Designing a minibinder against a UspA domain-containing protein

This site asks a binder to cover exposed aromatic and aliphatic side chains while accommodating the backbone groups and charged residues among them. Burying the greasy surface is generally favorable, but a polar group cut off from water needs a new partner.

The target is a UspA domain-containing protein, or one domain of it: MSENTIFKNILIPIDLNDKKSIKGILSKALMLATNFQAKLHFMYVIPEFGTKMFEDYLPKHWRTEKKEKYKAQIKELIKQYIPDEIATDYYIGSGAVYDEIIKHSNEIKADLIIISAVRLQLKDYMLGPNASKIVRHSDISVLVVRDE

The starting design is a 93-residue minibinder: GLDYDKLSSEQKQAVEQDQEIFENIKKKMKKEGDPKKNEKIFQKVLRQIRKDFFQIFKDESGEEDFELNPEQEKIIQDVLEMFEKDYEDFKKQ

Folding the sequences together gives this model.
């Protein structure tokens, strides 16, 4: 029995502005992908602050170019930690972070979401607002990685 | 000045995106060159930035009757001042 049917599709939202958590998340993701032969689905969400109000001032292809830039950034980052034999894909969403994460998890039929907790001063840890919403409201398992 | 160490990840992302949007707005402002129109657009930019940050802080609090505290107000003011300085520099070109 070499095949494992648990955690086949693991969703990993990446926060490019929280570089302290990325290494820990990717380490756990690699262990899970190796042990369960899972596919790792990386995603990043571009928030939509003010873009509708100023749409006439933005270049026609601004969103597409921004998505391609972030996709390239994430692919380059992931290559440093995840071997080529691990099945991966990449998605760049645009909108409300929590909503995009839940929507994409349903699209890929994810069975695990990996998020991080931020270490406060002592032994206390805190989830950001989006991570907290995911933990409270997700229909699928959530792994919270602590960033020792 | 703006202390990036005090910002959450979402707040940092908002500053970066607002800067990128304003760079594009400035390119169109320079092309058209109408100072009165540019000033109106810039005031809209400032109001939108304030609104975006208020909403971010409100979402982070989870409170319906949310009010900014002095530290949050200072963060918003520091962000607005950064854009005001950027716009003043743009006008000197």
């Amino acid at each position: 029995m070499s095949e494992n049917t648990i955690f086949k599709n693991i969703l990993i939202p990446i926060d490019l502005n929280d570089k302290k958590s990325i290494k820990g998340i990717l380490s756990k993701a690699l262990m899970l992908a190796t042990n369960f032969q899972a596919k790792l689905h990386f995603m990043y969400v571009i928030p939509e602050f003010g873009t509708k109000m100023f749409e006439d001032y933005l270049p026609k292809h601004w969103r597409t170019e921004k998505k391609e830039k972030y996709k390239a950034q994430i692919k380059e980052l992931i290559k440093q930690y995840i071997p080529d034999e691990i099945a991966t894909d990449y998605y760049i969403g645009s909108g409300a972070v929590y909503d995009e994460i839940i929507k994409h998890s349903n699209e890929i039929k994810a069975d695990l979401i990996i998020i991080s907790a931020v270490r406060l001063q002592l032994k206390d840890y805190m989830l950001g607002p989006n991570a907290s919403k995911i933990v409270r409201h997700s229909d699928i398992s959530v792994l919270v990685v602590r960033d020792e | 000045g703006l202390d990036y160490d005090k910002l959450s990840s979402e707040q940092k992302q908002a500053v970066e995106q607002d800067q990128e949007i304003f760079e594009n707005i400035k390119k169109k402002m320079k092309k058209e060159g109408d100072p009165k129109k540019n000033e109106k657009i810039f005031q809209k930019v400032l109001r939108q930035i304030r609104k975006d940050f208020f909403q971010i802080f409100k979402d982070e609090s989870g409170e319906e009757d949310f009010e900014l505290n002095p530290e949050q107000e200072k963060i918003i003011q520091d962000v607005l001042e950064m854009f005001e300085k950027d716009y003043e520099d743009f006008k000197k070109q």

All structures and binding effects described here come from computation, with no experimental measurement. The binder's first helix runs past the target's Asp15, Pro47, Phe49, Trp62 and Lys66, and both its first and second helices meet a helical patch containing the target's Phe54 and Tyr57. Each mutant is made from, and compared with, the best design so far, called the reference.

The first mutation is V45I, in the binder's second helix, where valine rests against the target's Phe54. The mutant is a better predicted binder and becomes the reference. Isoleucine keeps that contact, and its extra carbon may fit the ring more snugly. Elsewhere, the binder's Ile21 leaves Phe54, while its Asp18 and Gln48 reach the target's Thr51, Asp18 with a hydrogen bond.

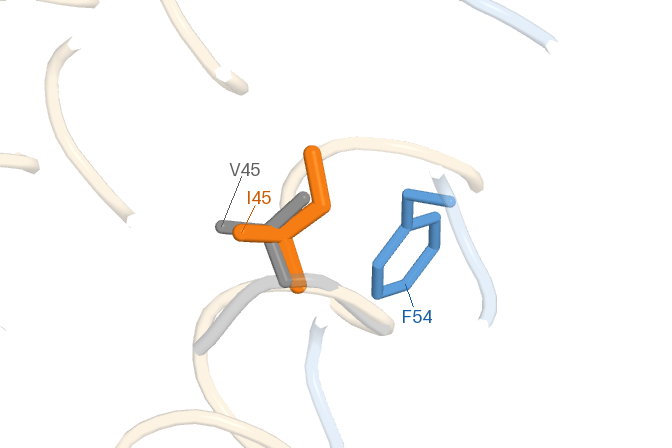
V45I beside the target's Phe54, with the old side chain gray, the new one orange and target residues blue, as in all the close-ups. Here and below, any dashes link polar atoms that lie close in one sampled model; the discussion ignores those that don't recur across predictions.

N24F replaces a first-helix asparagine that touches the target's Leu58. The modelled interaction gets weaker, and the mutation is set aside. The ring reaches the target's Leu58, Pro59 and Trp62, but the binder's Asp18 and Gln48 lose Thr51, which may outweigh the added nonpolar contact.

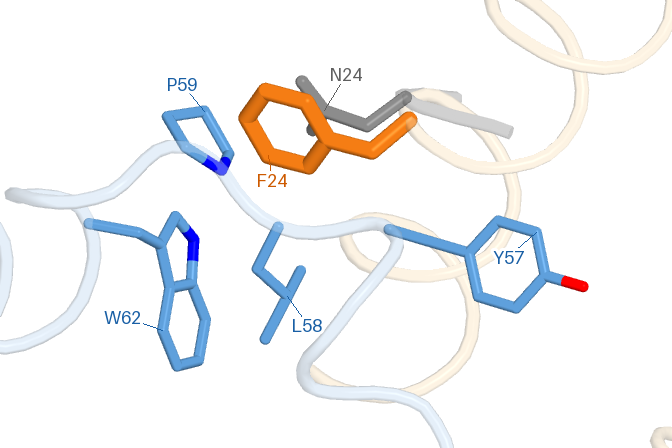
N24F with the target's Tyr57, Leu58, Pro59 and Trp62.

The binder's Gln13, in the first helix, hydrogen-bonds to the target's Tyr44 and lies against Pro47 and Phe49. Shortening it with Q13A is predicted to stabilize the complex, giving a new reference. Alanine gives up the hydrogen bond but keeps both ring contacts. A methyl group probably serves this spot without the cost of immobilizing a long polar side chain.

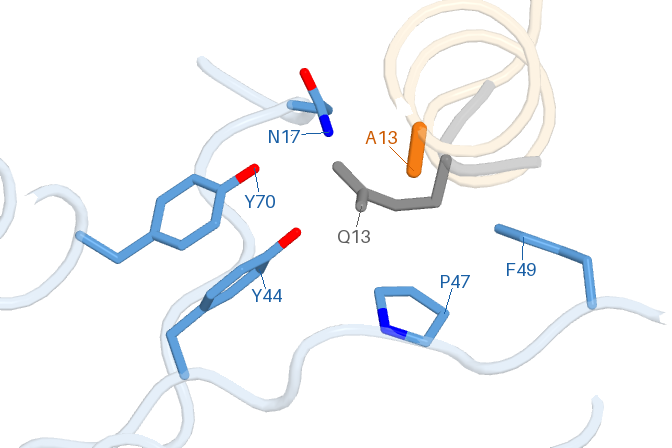
Q13A with the target's Asn17, Tyr44, Pro47, Phe49 and Tyr70.

A14M and I25F together enlarge first-helix residues: Ala14 sits on the target's Phe49, and Ile25 on Phe54 and Tyr57. This mutant is a much poorer predicted binder and is dropped. No reliable bound arrangement emerges, so crowding is only a guess, and neither mutation can be singled out.

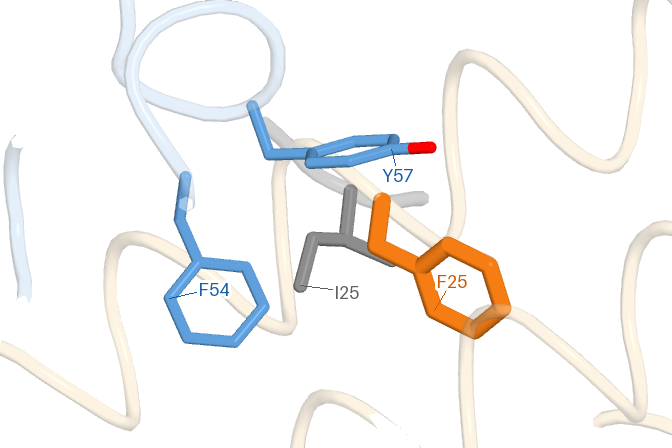
I25F with the target's Phe54 and Tyr57.

A14F changes only the alanine facing the target's Phe49. It is predicted to be very harmful. The new ring meets the target's Pro47 instead, the binder's Glu10 and Ala13 also lose Phe49, and Asp18 loses its hydrogen bond. Despite new contacts elsewhere, there appears to be too little room here for a large side chain, which would also fit the result with methionine.

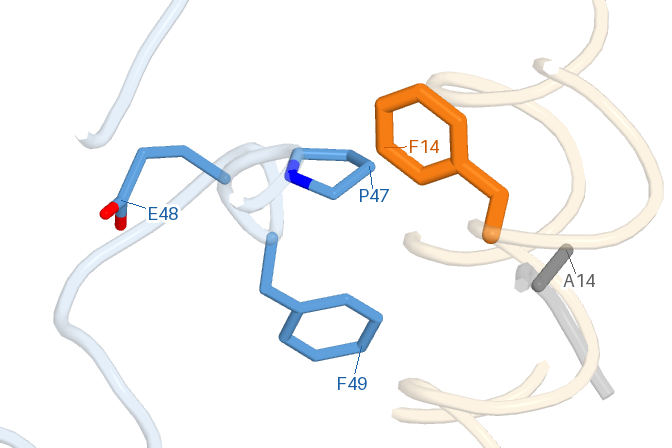
A14F with the target's Pro47, Glu48 and Phe49.

D59E lengthens a second-helix aspartate that only grazes the target's Pro129. The change is predicted to be harmless but brings no clear gain, so the reference stands. Glutamate is just as peripheral and carries the same charge.

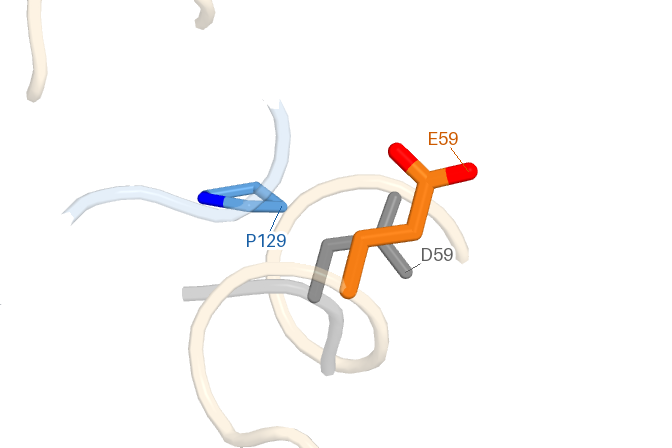
D59E near the target's Pro129.

A13G removes the methyl group lying against the target's Pro47 and Phe49. The modelled interaction gets much weaker. Glycine merely brushes the target's Asn17, and the binder's Asp18 and Gln48 come away from Thr51. The methyl seems to provide useful packing, and glycine may also loosen the helix.

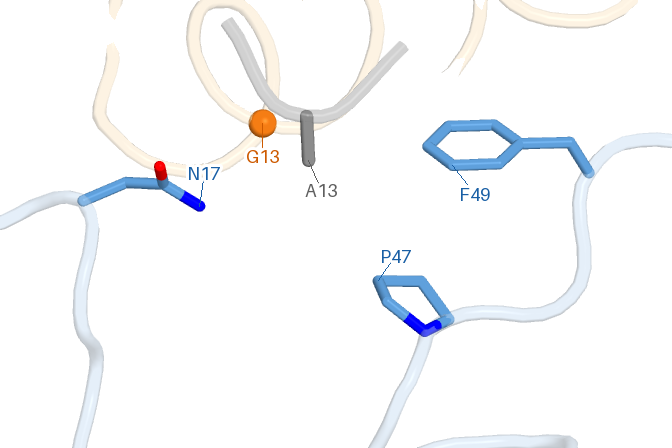
A13G with the target's Asn17, Pro47 and Phe49.

In the second helix, I49D puts a charge in place of an isoleucine that scarcely reaches the target's Thr51. The mutation is predicted to destabilize the complex severely. Aspartate finds no lasting partner on the target, and the binder's Glu10, Ala13 and Gln17 all lose the target's Phe49. Isoleucine may help hold the binder's helices in register, a job that aspartate would do badly.

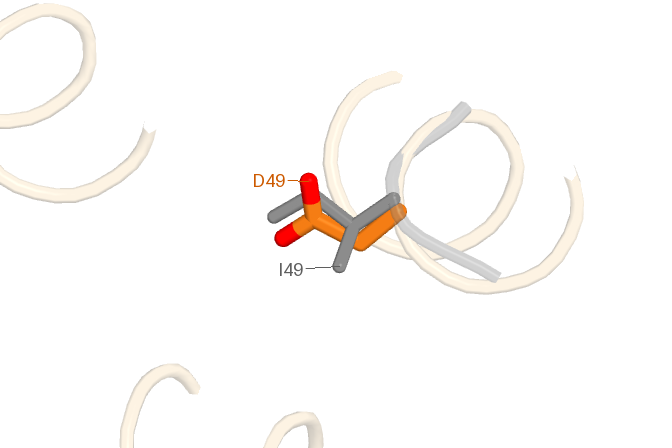
I49D, with the old binder laid onto the new pose and no target residue close enough to draw.

The next mutant combines Q17V and E20Q in the first helix. The binder's Gln17 hydrogen-bonds to the backbone of the target's Pro47 and touches Phe49, while its Glu20 forms a salt bridge with the target's Lys66. The result is a far poorer predicted binder. Valine touches Lys66 but has no side-chain group for the backbone bond, and Gln20 replaces the salt bridge with a hydrogen bond. Either loss could matter.

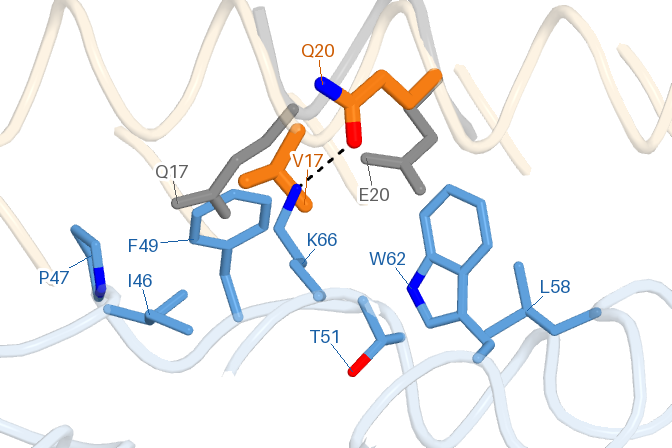
Q17V and E20Q with the target's Ile46, Pro47, Phe49, Thr51, Leu58, Trp62 and Lys66.

Q48S shortens a second-helix glutamine that lies across the target's Gly50, Thr51 and Met53. This is predicted to be harmful, and glutamine stays. Serine hydrogen-bonds to the backbone of Gly50 and Thr51 but no longer packs against Gly50 or Met53, suggesting that the new bonds do not repay the lost coverage.

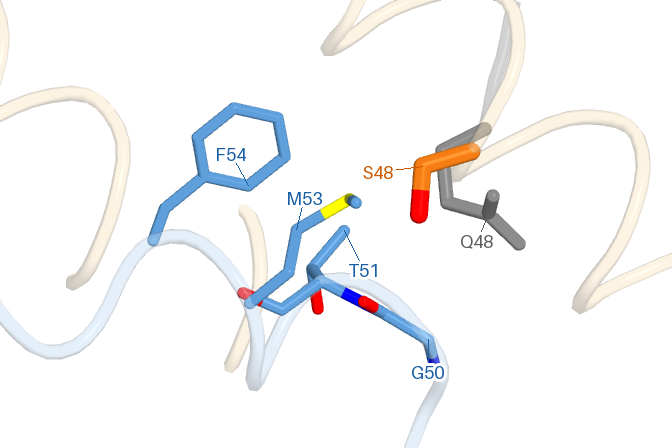
Q48S with the target's Gly50, Thr51, Met53 and Phe54.

E10M is paired with a return of N24F. The binder's Glu10 touches the target's Phe49, and its Asn24 touches Leu58. The pair is predicted to be helpful, and both mutations enter the reference. Met10 covers the target's Pro47 and Phe49, Phe24 covers Leu58 and Pro59, and this time the Thr51 contacts survive. A flexible nonpolar chain plausibly suits those rings better than a carboxylate. The earlier N24F result points toward methionine, but E10M is never tried alone and the reference has since acquired Ala13, so the credit remains uncertain.

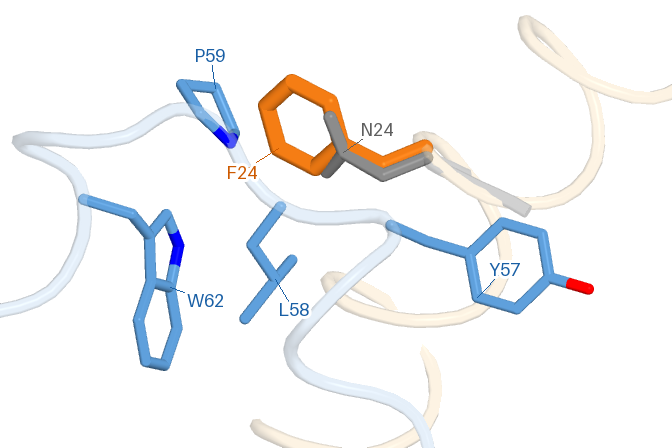
N24F in the double mutant, with the target's Tyr57, Leu58, Pro59 and Trp62.

Q17F and Q48H replace the binder's glutamines, the former at the target's Pro47 and Phe49, the latter at Gly50, Thr51 and Met53. The modelled interaction becomes far weaker. Phe17 touches a broad patch including the target's Ile46, Trp62 and Lys66 but lacks the backbone hydrogen bond, and His48 moves to Phe54. The binder's Ala13 and Ala14 lose Phe49, so the new rings may together unseat the helices.

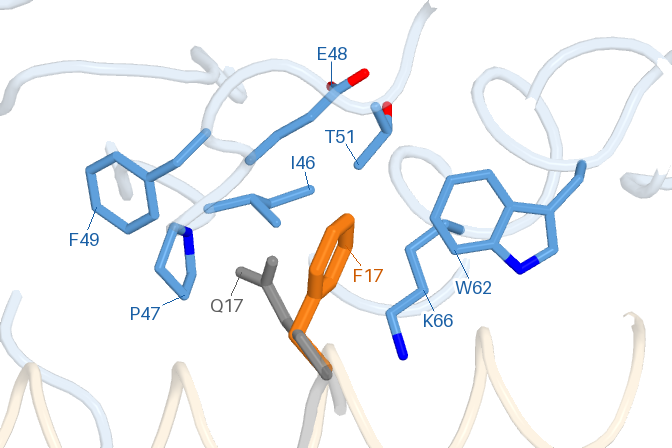
Q17F with the target's Ile46, Pro47, Glu48, Phe49, Thr51, Trp62 and Lys66.

M10G and I49F alter the methionine on the target's Pro47 and Phe49 and the isoleucine at the edge of Thr51. Together they are predicted to destabilize the complex greatly. Glycine hardly reaches Pro47, and the binder's new phenylalanine only skims the target's Phe54. Lost coverage, a looser helix and altered packing within the binder could each contribute.

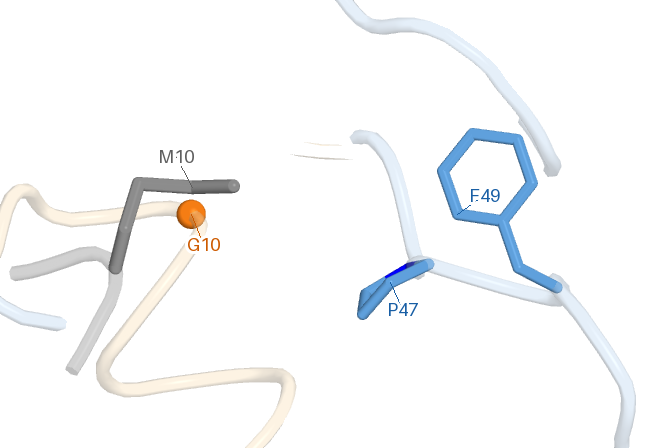
M10G with the target's Pro47 and Phe49.

K12G removes a first-helix lysine that leans on the target's Asn17. The mutant is a much poorer predicted binder. Glycine makes no persistent contact, and the binder shifts, taking Met10 and Ala13 off the target's Phe49 and Asp18 off Thr51. Lysine may help position this end of the helix, both by its contact and by favoring helical structure.

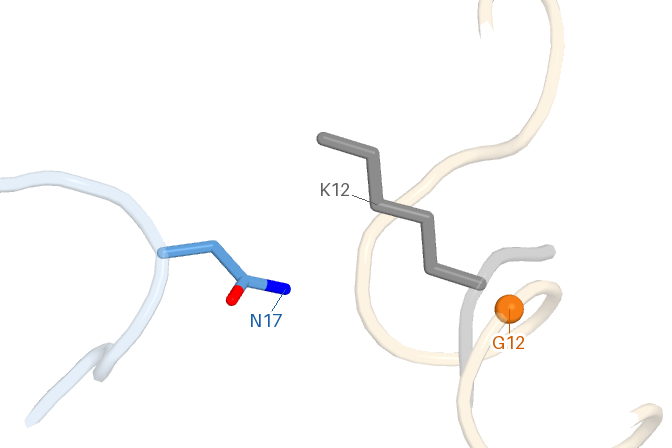
K12G beside the target's Asn17.

K12Y changes the same lysine at the target's Asn17, while I56A trims a second-helix isoleucine resting on the target's Phe49. The combination is predicted to be very harmful. Neither new residue holds a contact with the target, and the binder's Ala13 and Gln17 also lose Phe49. Uncovering that ring is a likely cost, though the loss at Asn17 may share the blame.

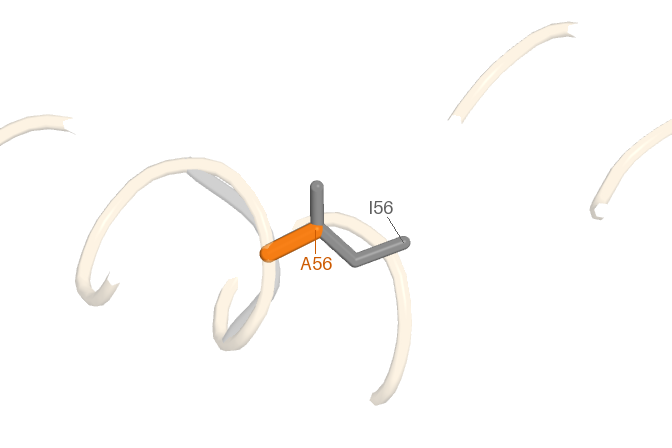
I56A, with the old binder laid onto the new pose and no target residue close enough to draw.

I45K revisits the isoleucine against the target's Phe54. The modelled interaction weakens. Lysine still touches the ring, but the binder's Ala13 loses the target's Pro47 and Phe49, and Asp18 loses its hydrogen bond. A branched, uncharged side chain probably seats the helix better.

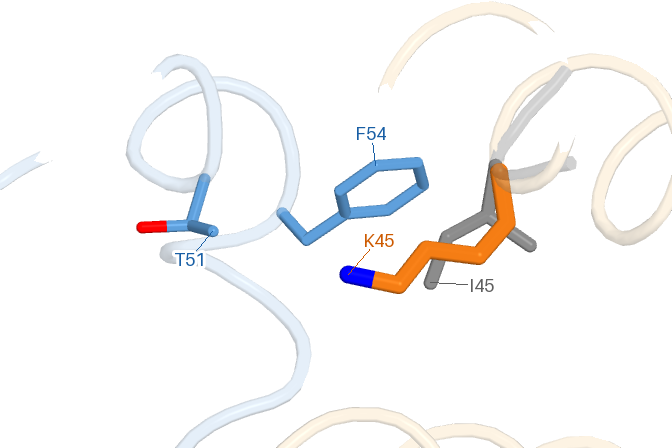
I45K with the target's Thr51 and Phe54.

A13Q restores glutamine where alanine meets the target's Pro47 and Phe49. The reversal is predicted to destabilize the complex. Glutamine regains its hydrogen bond to the target's Tyr44 and touches Asn17 and Pro47, but misses Phe49, while the binder's Ser9 and Lys12 lose Asn17. Again, the bond seems not to pay for the larger side chain.

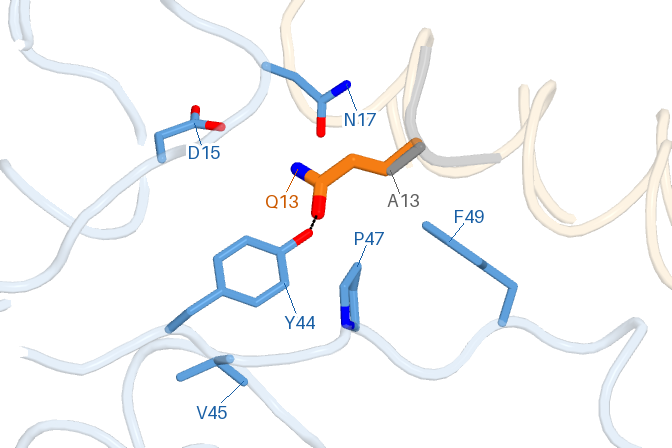
A13Q with the target's Asp15, Asn17, Tyr44, Val45, Pro47 and Phe49.

D52E extends a second-helix aspartate that touches the target's Phe49 and Gly50 and hydrogen-bonds to the backbone of Gly50 and Thr51. A far poorer predicted binder results. Glutamate keeps only the Phe49 contact, and the binder's Asp18 and Gln48 lose Thr51 too. The extra methylene probably carries the carboxylate past the backbone groups at the start of this target helix.

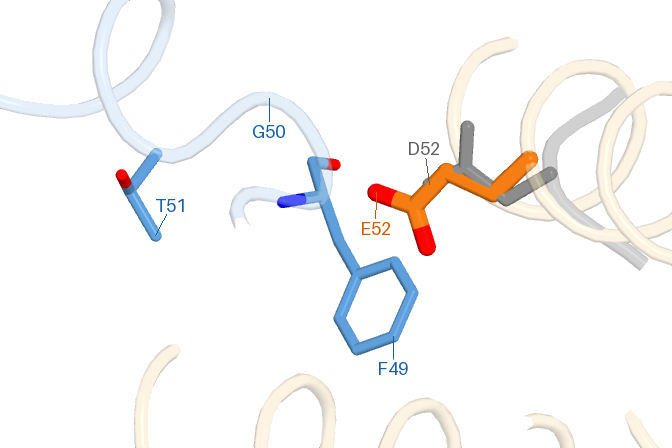
D52E with the target's Phe49, Gly50 and Thr51.

The best design overall carries E10M, Q13A, N24F and V45I. It has a confidently modelled interface and is a far better predicted binder than the starting design.

Its sequence is: GLDYDKLSSMQKAAVEQDQEIFEFIKKKMKKEGDPKKNEKIFQKILRQIRKDFFQIFKDESGEEDFELNPEQEKIIQDVLEMFEKDYEDFKKQ

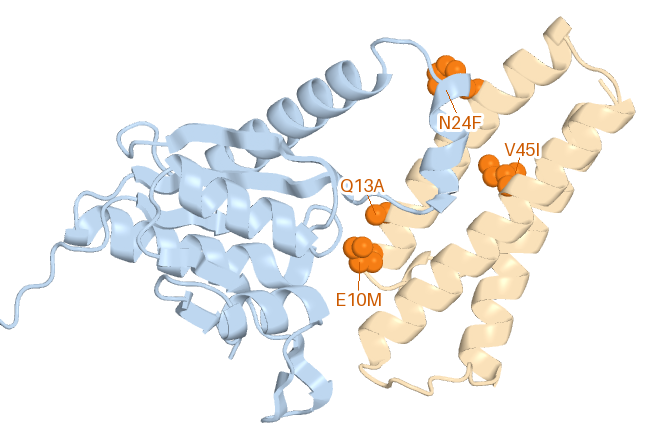
The final complex, with the target pale blue, the binder pale orange and side chains that differ from the start shown as orange spheres.

For this target, the predictions favor close nonpolar packing around its Pro47 and Phe49, with alanine at binder positions 13 and 14, and probably methionine at 10 and isoleucine at 56. They favor isoleucine at binder position 45 against the target's Phe54, and keeping isoleucine at 49 despite its marginal contact. Phenylalanine at binder position 24 is supported only in combination with Met10.

Among the polar contacts, the predictions favor the binder's Asp52 at the backbone of the target's Gly50 and Thr51, Gln48 across that same turn, and Lys12 at the target's Asn17. The hydrogen bond from the binder's Asp18 to Thr51 disappears in many poorer predicted binders, though Asp18 itself is never mutated. The binder's Gln17 at the Pro47 backbone and Glu20 at Lys66 also look worth keeping, on evidence from double mutants only. The changes to avoid are glycine at binder positions 12 and 13, bulk at 13 and 14, lysine at 45, aspartate at 49 and a longer acid at 52.